# Designing a minibinder against dihydropteroate synthase

The target is dihydropteroate synthase from an unclassified Methanothrix, possibly a single domain of it: MGVGEGGSRALGGKGSFRTLAVRGLTSMEAIVIKQEMLARGGDAAIPMGALRCDPGEMEILILGTLTQIQGLIKNLMGQPFQLPAVARAIGEALERLEDPKRYW

The starting binder has 73 residues: SRPFEVREIPDAELPEYFDRYLNSGAPIRYKIPRELAAARVALLESGGKFEVTVTPDDDDEDIDIIEVRFRRQ

Predicted structure:
Amino acid sequence: MGVGEGGSRALGGKGSFRTLAVRGLTSMEAIVIKQEMLARGGDAAIPMGALRCDPGEMEILILGTLTQIQGLIKNLMGQPFQLPAVARAIGEALERLEDPKRYW
Amino acid sequence: SRPFEVREIPDAELPEYFDRYLNSGAPIRYKIPRELAAARVALLESGGKFEVTVTPDDDDEDIDIIEVRFRRQ
């Protein structure tokens, strides 16, 4: 148990809330990630161009708890396109946050 | 395989990030734990560029919905 105890029911907000920017996505990848985050009670902000299926790469903002994002990662491993590679990149970013010595 | 960059956006950088994101036409509307909402509003509104709307989530009383827009000037 890495966190303090003490009956903090709502304190600390649904665990470790994260705001992650992810670059390099296609429109379809952005849409899949938003839908999966919404299903888990989190969200993702995607550019309007994703909704129009614009070509090229785009950036999204993933907004959720660590638990929600870990569930996203597990789901993306079974999805098409480059989504398994995106899942690995998100997982690596979470590991960097867990080990502050590497982050200096 | 395409390179993917993933970066956590620290609170101090959120106003600059949201400025760029809104300028690119990206919507910013999302769910946040209620206990974080007031601090997020204070942070984003402190520079005078954004208007932030907070509404409660109908299904979870511990969640608020945040919407961020440029202030009308």
């Amino acid at each position: 148990m890495g966190v303090g105890e003490g009956g903090s029911r709502a304190l600390g907000g649904k665990g470790s809330f994260r705001t992650l920017a992810v670059r390099g996505l296609t429109s379809m990848e952005a849409i899949v990630i938003k839908q999966e985050m919404l299903a888990r009670g989190g969200d993702a902000a995607i550019p309007m161009g994703a909704l129009r299926c614009d070509p090229g790469e785009m950036e999204i903002l993933i907004l959720g708890t660590l638990t929600q994002i870990q569930g996203l990662i597990k789901n993306l491993m079974g999805q098409p396109f480059q989504l398994p590679a995106v899942a690995r990149a998100i997982g690596e970013a979470l590991e960097r946050l867990e080990d502050p010595k590497r982050y200096w | 395989s395409r390179p993917f960059e993933v970066r956590e956006i620290p609170d101090a950088e959120l106003p600059e990030y949201f400025d760029r994101y809104l300028n690119s036409g990206a919507p910013i509307r999302y769910k946040i734990p209620r206990e974080l909402a007031a601090a997020r509003v204070a942070l984003l509104e402190s520079g005078g560029k954004f208007e932030v709307t907070v509404t409660p989530d109908d299904d979870d009383e511990d969640i608020d919905i945040i919407e961020v827009r440029f202030r009308r000037q």

Binder strand 1 pairs with the target strand running from T19 to R23, beside a hydrophobic patch that includes target A89, I90 and A93. Binder helix 1 and strand 2 cover the face around target A45, L61 and L63, while helix 2 reaches target F17.

All structures and binding outcomes here are computational predictions from a model, not experimental measurements. Each mutant is compared with the parent sequence, the best design up to that point. Residues belong to the binder unless marked as the target's.

## The strands, helices and nearby loops

What does E8W+I32V do in the two strands? The mutant is less likely to bind, by the model. W8 keeps the glutamate's contacts with target L20 and L97 and adds target R18, while the smaller V32 still meets target F17. Elsewhere, Y17 loses its hydrogen bond to target E59 and its contact with target A21. Neither swap can be blamed alone.

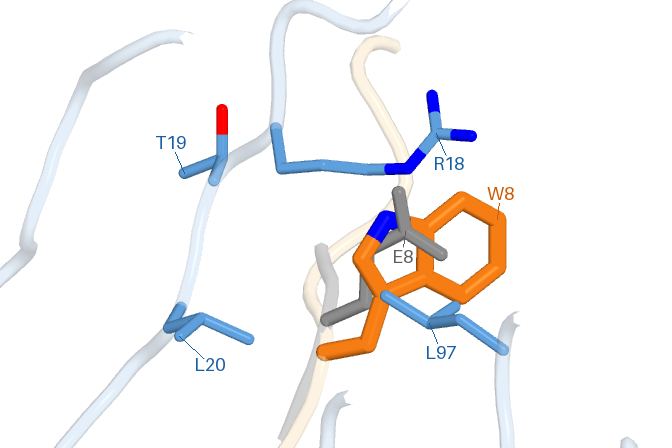
E8W beside target R18, T19, L20 and L97, with the old side chain gray, the new one orange and target residues blue. Throughout, dashed lines are the polar contacts of just the one model drawn; the discussion ignores those that don't recur across predictions.

How does F18A+R29Q, in helix 1 and strand 2, fare? It is predicted to be deleterious. F18 rests on target L61, which alanine is too short to reach, whereas position 29 only grazes target D43 either way. Y21 picks up contact with target L61, but apparently does not make up for the missing ring.

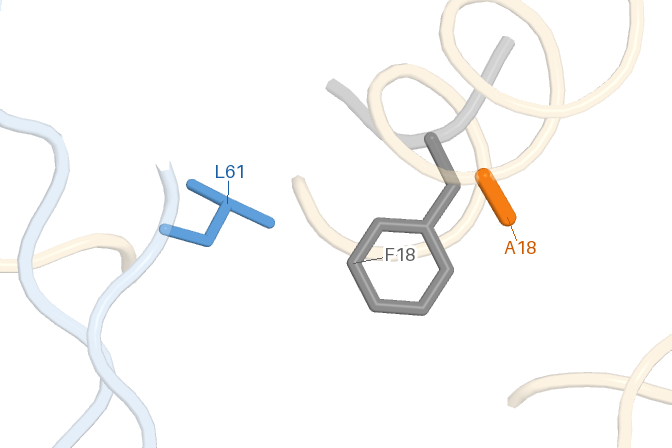
F18A beside target L61.

What follows from P27G+E35F, in a loop and helix 2? The predicted effect is neutral. Glycine gives up the proline's contact with target P47, and F35 finds no steady partner where glutamate brushed target L11 and G12. Neither original side chain seems essential.

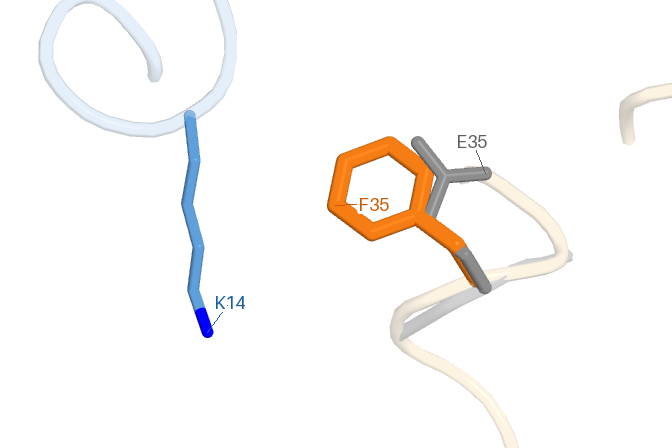
E35F near target K14, with the old binder laid onto the new pose.

And S1G+E35D, at the amino terminus and in helix 2? The mutant is about as likely to bind as the parent sequence, by the model. Position 1 still skims target Q82, and D35 has no stable contact. Both positions lie at the fringe, which probably explains their tolerance.

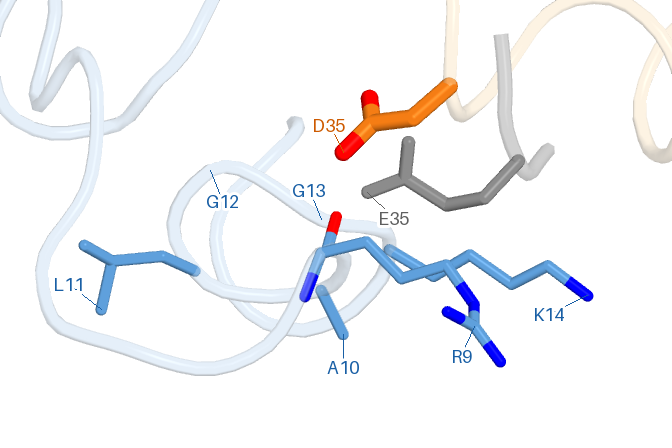
E35D beside target residues R9 through K14.

What happens when the strands carry E5R+Y30E? The pair is predicted to be strongly deleterious. R5 keeps its backbone pairing with target R23, but a salt bridge becomes a meeting of positive charges. Y30 lay against target D43 and L63; E30 gains a salt bridge to target K34 and touches target L38, yet puts its negative charge near target D43. Either repulsion could contribute.

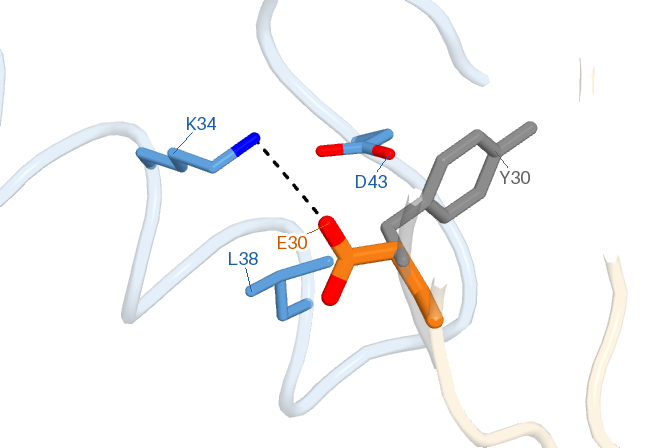
Y30E with target K34, L38 and D43, with the old binder laid onto the new pose.

How does F18N alone affect helix 1? By the model, it makes the design far less likely to bind. The small, polar asparagine hardly reaches target L61, and both Y17 and Y30 lose packing. Together with the alanine mutant, this suggests that position 18 needs hydrophobic bulk.

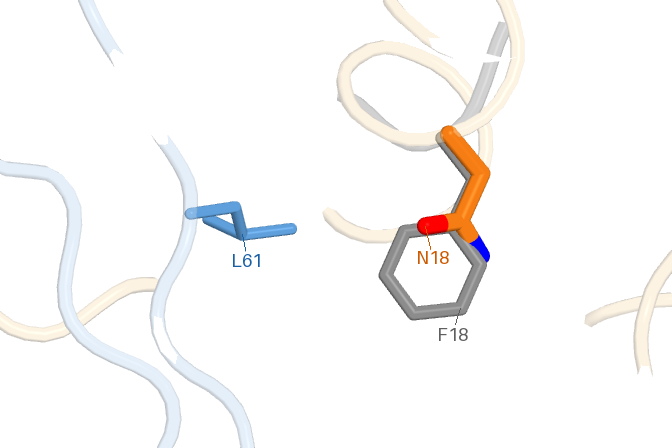
F18N beside target L61, with the old binder laid onto the new pose.

## Strand 1 and the patch beside it

What does V6I change? This swap is predicted to be neutral. Isoleucine retains valine's packing against target V22, A89, I90 and A93, though not its contact with target L20 or its backbone hydrogen bond to target R96. The patch appears to accept a slightly larger branched side chain.

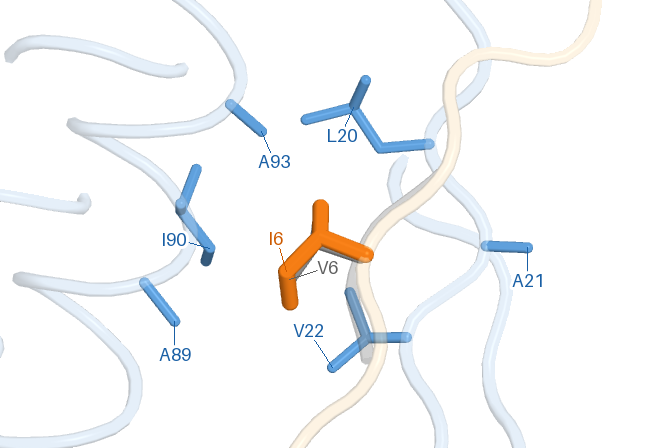
V6I among target L20, A21, V22, A89, I90 and A93.

What about V6F+P33I, in strands 1 and 2? This mutant is much less likely to bind, by the model, which cannot place it with confidence. The parent sequence seats V6 in the hydrophobic patch and P33 on target F17, but no new contacts can be trusted, so the cause stays open.

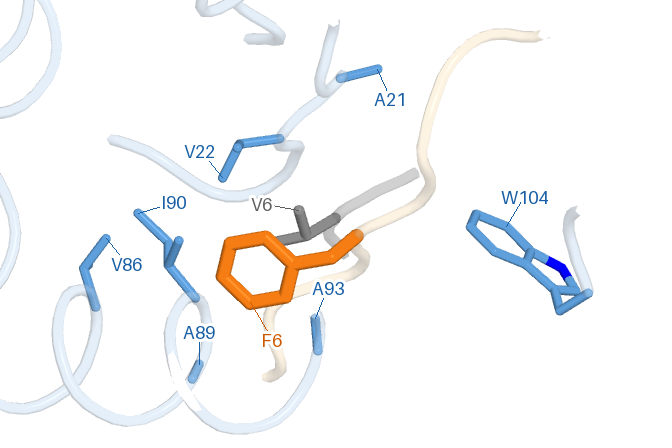
V6F with target A21, V22, V86, A89, I90, A93 and W104.

How does V6F+E8Q fare? The pair is predicted to be deleterious. Q8 preserves the contacts with target L20 and L97. F6 reaches the same residues as isoleucine did, but R2 loses its hydrogen bond to target G24, and F4 leaves target Q82. A bulky ring may displace the neighbouring loop, although neither F6 mutant tests that swap alone.

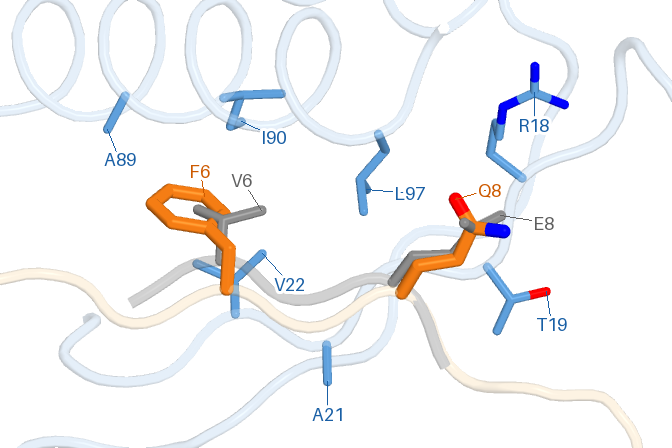
V6F+E8Q with target R18, T19, A21, V22, A89, I90 and L97.

## From helix 1 through strand 2 to helix 2

What does N23A do in the loop after helix 1? It is predicted to be beneficial, and the mutant becomes the parent sequence. Neither asparagine nor alanine has a steady target contact, and Y17 actually loses its hold on target E59. The contacts do not explain the gain.

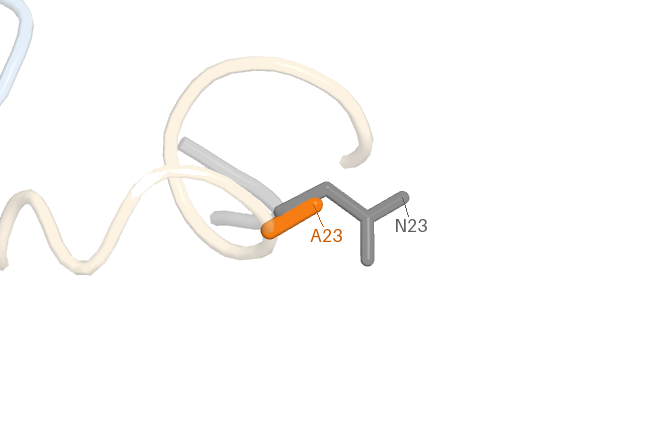
N23A, with no target residue close enough to draw and the old binder laid onto the new pose.

How does L22M+R40H, in that loop and helix 2, compare? The model makes it less likely to bind. Position 22 stays clear of the target, while H40 settles against target F17, which arginine only brushed. I9 gains target L61 and Y21 loses target I46. These shifts offer no clear cause.

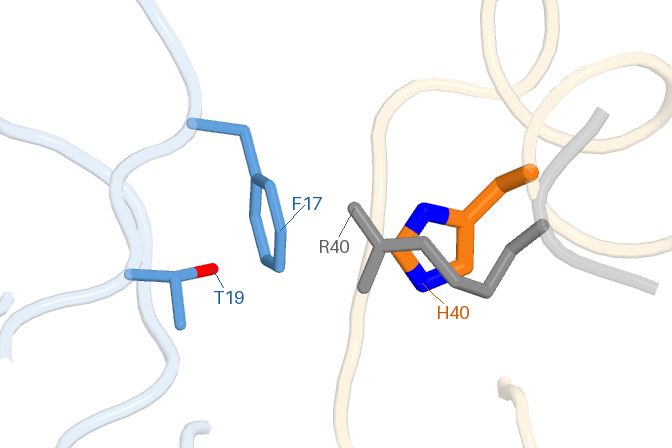
R40H beside target F17 and T19.

What comes of A26L+I32F, in the loop and strand 2? The mutant is more likely to bind, by the model, and both swaps enter the parent sequence. Position 26 moves from target P47 to target L51, and F32 sets an aromatic ring against target F17. Strand 2 also gains contacts, including a backbone hydrogen bond between R29 and target D43. Larger hydrophobic side chains may seat this region better, though their shares are not separated here.

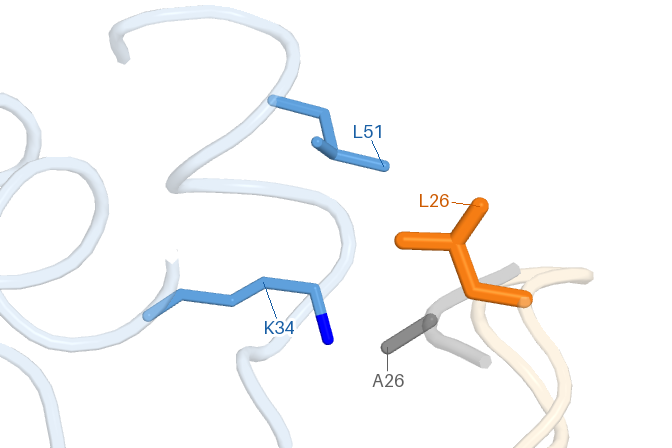
A26L with target K34 and L51, with the old binder laid onto the new pose.

## The strands and helix 1

What is the effect of S1G+R7H? It is predicted to be deleterious. G1 still grazes target Q82, while H7 keeps the backbone pairing with target A21 and adds packing there. The earlier neutral mutant containing S1G casts suspicion on R7H, but the contacts show no reason for the loss.

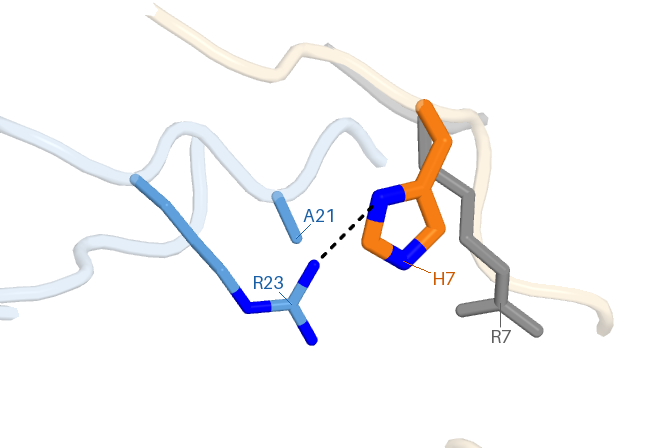
R7H beside target A21 and R23.

What does Y21G do to helix 1? The design becomes less likely to bind, by the model. In this parent sequence, Y21 spreads over target A45 to P47 and E59 to L61, hydrogen bonding to target E59. Glycine only skims target P47 and M48, and the binder shifts. Lost contacts and glycine's low helix propensity could both matter.

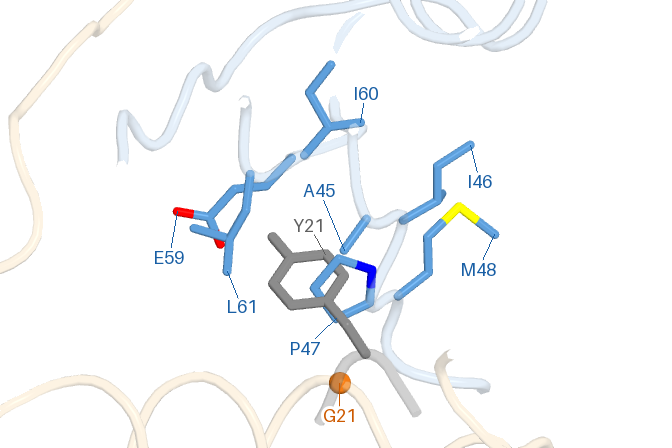
Y21G with target A45, I46, P47, M48, E59, I60 and L61.

How does F32L in strand 2 fare? The swap is predicted to be highly deleterious. Leucine still touches target F17, but F18 loses target L63 and Y21 loses target E59. Phenylalanine thus seems to offer more than hydrophobicity, perhaps through ring packing or support for the binder's fold. That fits the earlier mutants containing V32 and F32.

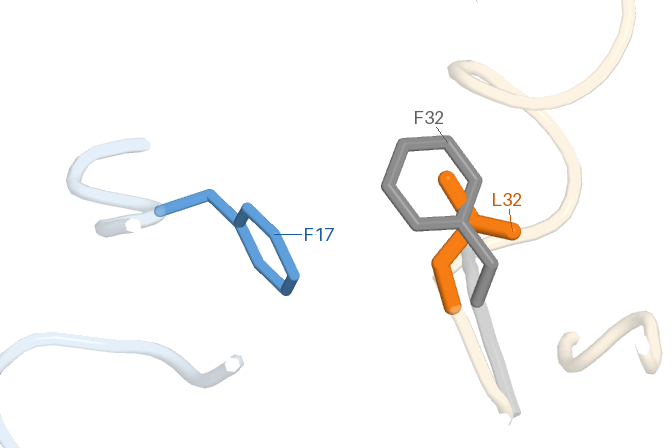
F32L beside target F17, with the old binder laid onto the new pose.

What about R29K+K31R, also in strand 2? By the model, the mutant is far less likely to bind, despite its unchanged charge. K29 loses the backbone hydrogen bond to target D43. R31 still hydrogen bonds to target G41, but lysine's backbone pairing and packing there disappear. The strand may be less well seated.

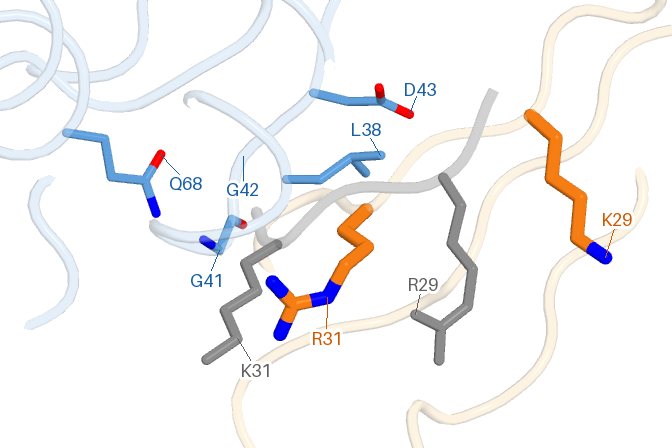
R29K+K31R with target L38, G41, G42, D43 and Q68.

What does L14F+R29K do, in helix 1 and strand 2? A strongly deleterious effect is predicted. F14 packs against target T19 and L63, where leucine made only glancing contacts with target T19 and L61. However, K29 lacks the hydrogen bond to target D43, and K31 loses its pairing with target G41. Both K29 mutants disturb this strand, implicating the shared swap without isolating it.

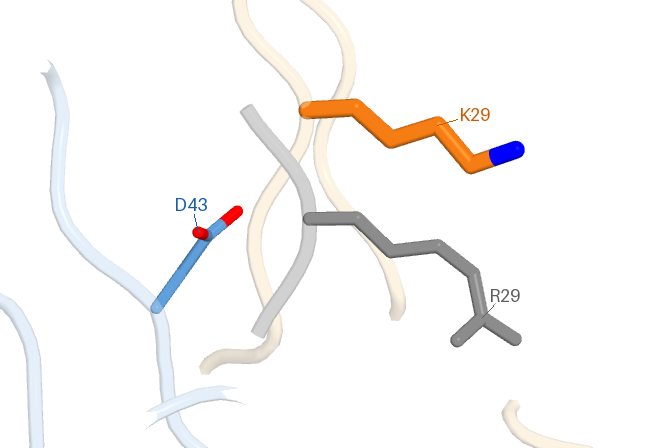
R29K beside target D43.

## The amino-terminal loop and helix 1

How does F4Y+Y21N compare? It is predicted to be beneficial, and both swaps pass into the parent sequence. Y4 keeps the ring's packing on target G24, L25, Q82, A85 and V86 and adds a hydrogen bond to target E29. N21 covers less than tyrosine but, unlike glycine, retains packing on target P47 and a hydrogen bond to target E59. The binder shifts, bringing Y17 onto target E59 and L26 onto target M48. Either swap, or both, may be responsible.

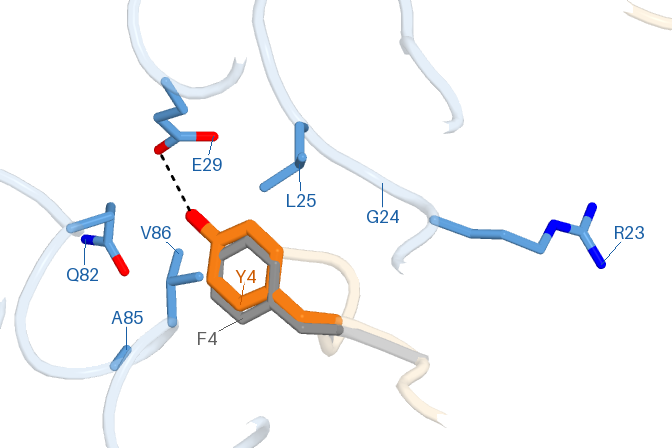
F4Y with target R23, G24, L25, E29, Q82, A85 and V86.

What does Y17R do? The mutant is much less likely to bind, by the model. Y17 hydrogen bonds to the backbone of target A45 and E59 and lies across target E59 to L61. Arginine forms a salt bridge with target E59 and still touches target L61, but loses those backbone bonds. The binder shifts, and N21 loses its contacts. Charge pairing apparently cannot replace the tyrosine's fit.

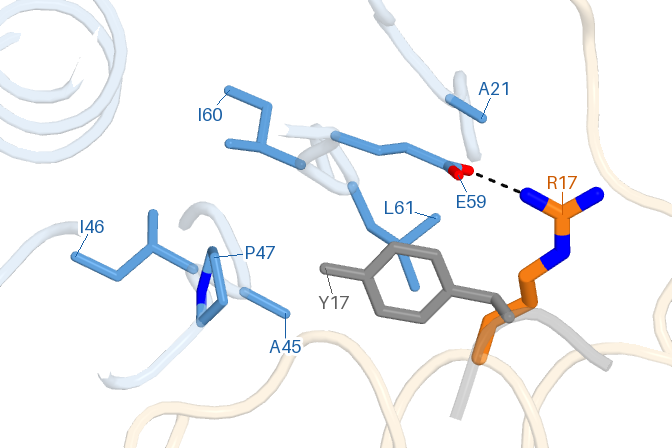
Y17R with target A21, A45, I46, P47, E59, I60 and L61.

## What this target wants

The best design carries F4Y+Y21N+N23A+A26L+I32F. By the model, it is far more likely to bind than the starting design, and its interface is confidently predicted.

Its sequence is: SRPYEVREIPDAELPEYFDRNLASGLPIRYKFPRELAAARVALLESGGKFEVTVTPDDDDEDIDIIEVRFRRQ

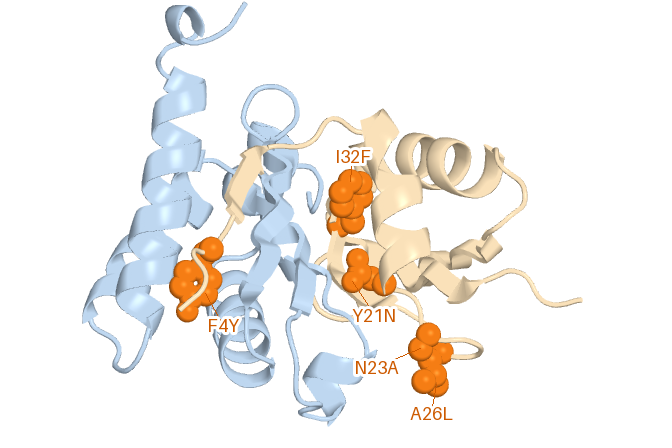
The final complex, with the target pale blue, the binder pale orange and side chains that differ from the start as orange spheres.

Along strand 1, the predictions favor backbone pairing with target T19 to R23, glutamate at position 5 opposite target R23, and valine or isoleucine at 6 in the hydrophobic patch.

Aromatic rings carry much of the remaining interface: Y17 across target E59 to L61, F18 on target L61, Y30 by target D43 and L63, and F32 on target F17. Y4 near target E29 and N21 near target E59 are favored as a pair, and L26 only alongside F32. A23 is favored for reasons the contacts do not reveal, while positions 1, 27 and 35 appear tolerant.

The predictions argue against small side chains at 18, arginine at 17, glycine at 21 and leucine at 32. With less certainty, because they come only from combined swaps, they also disfavor phenylalanine at 6, histidine at 7, lysine at 29, and like charges facing target R23 or D43.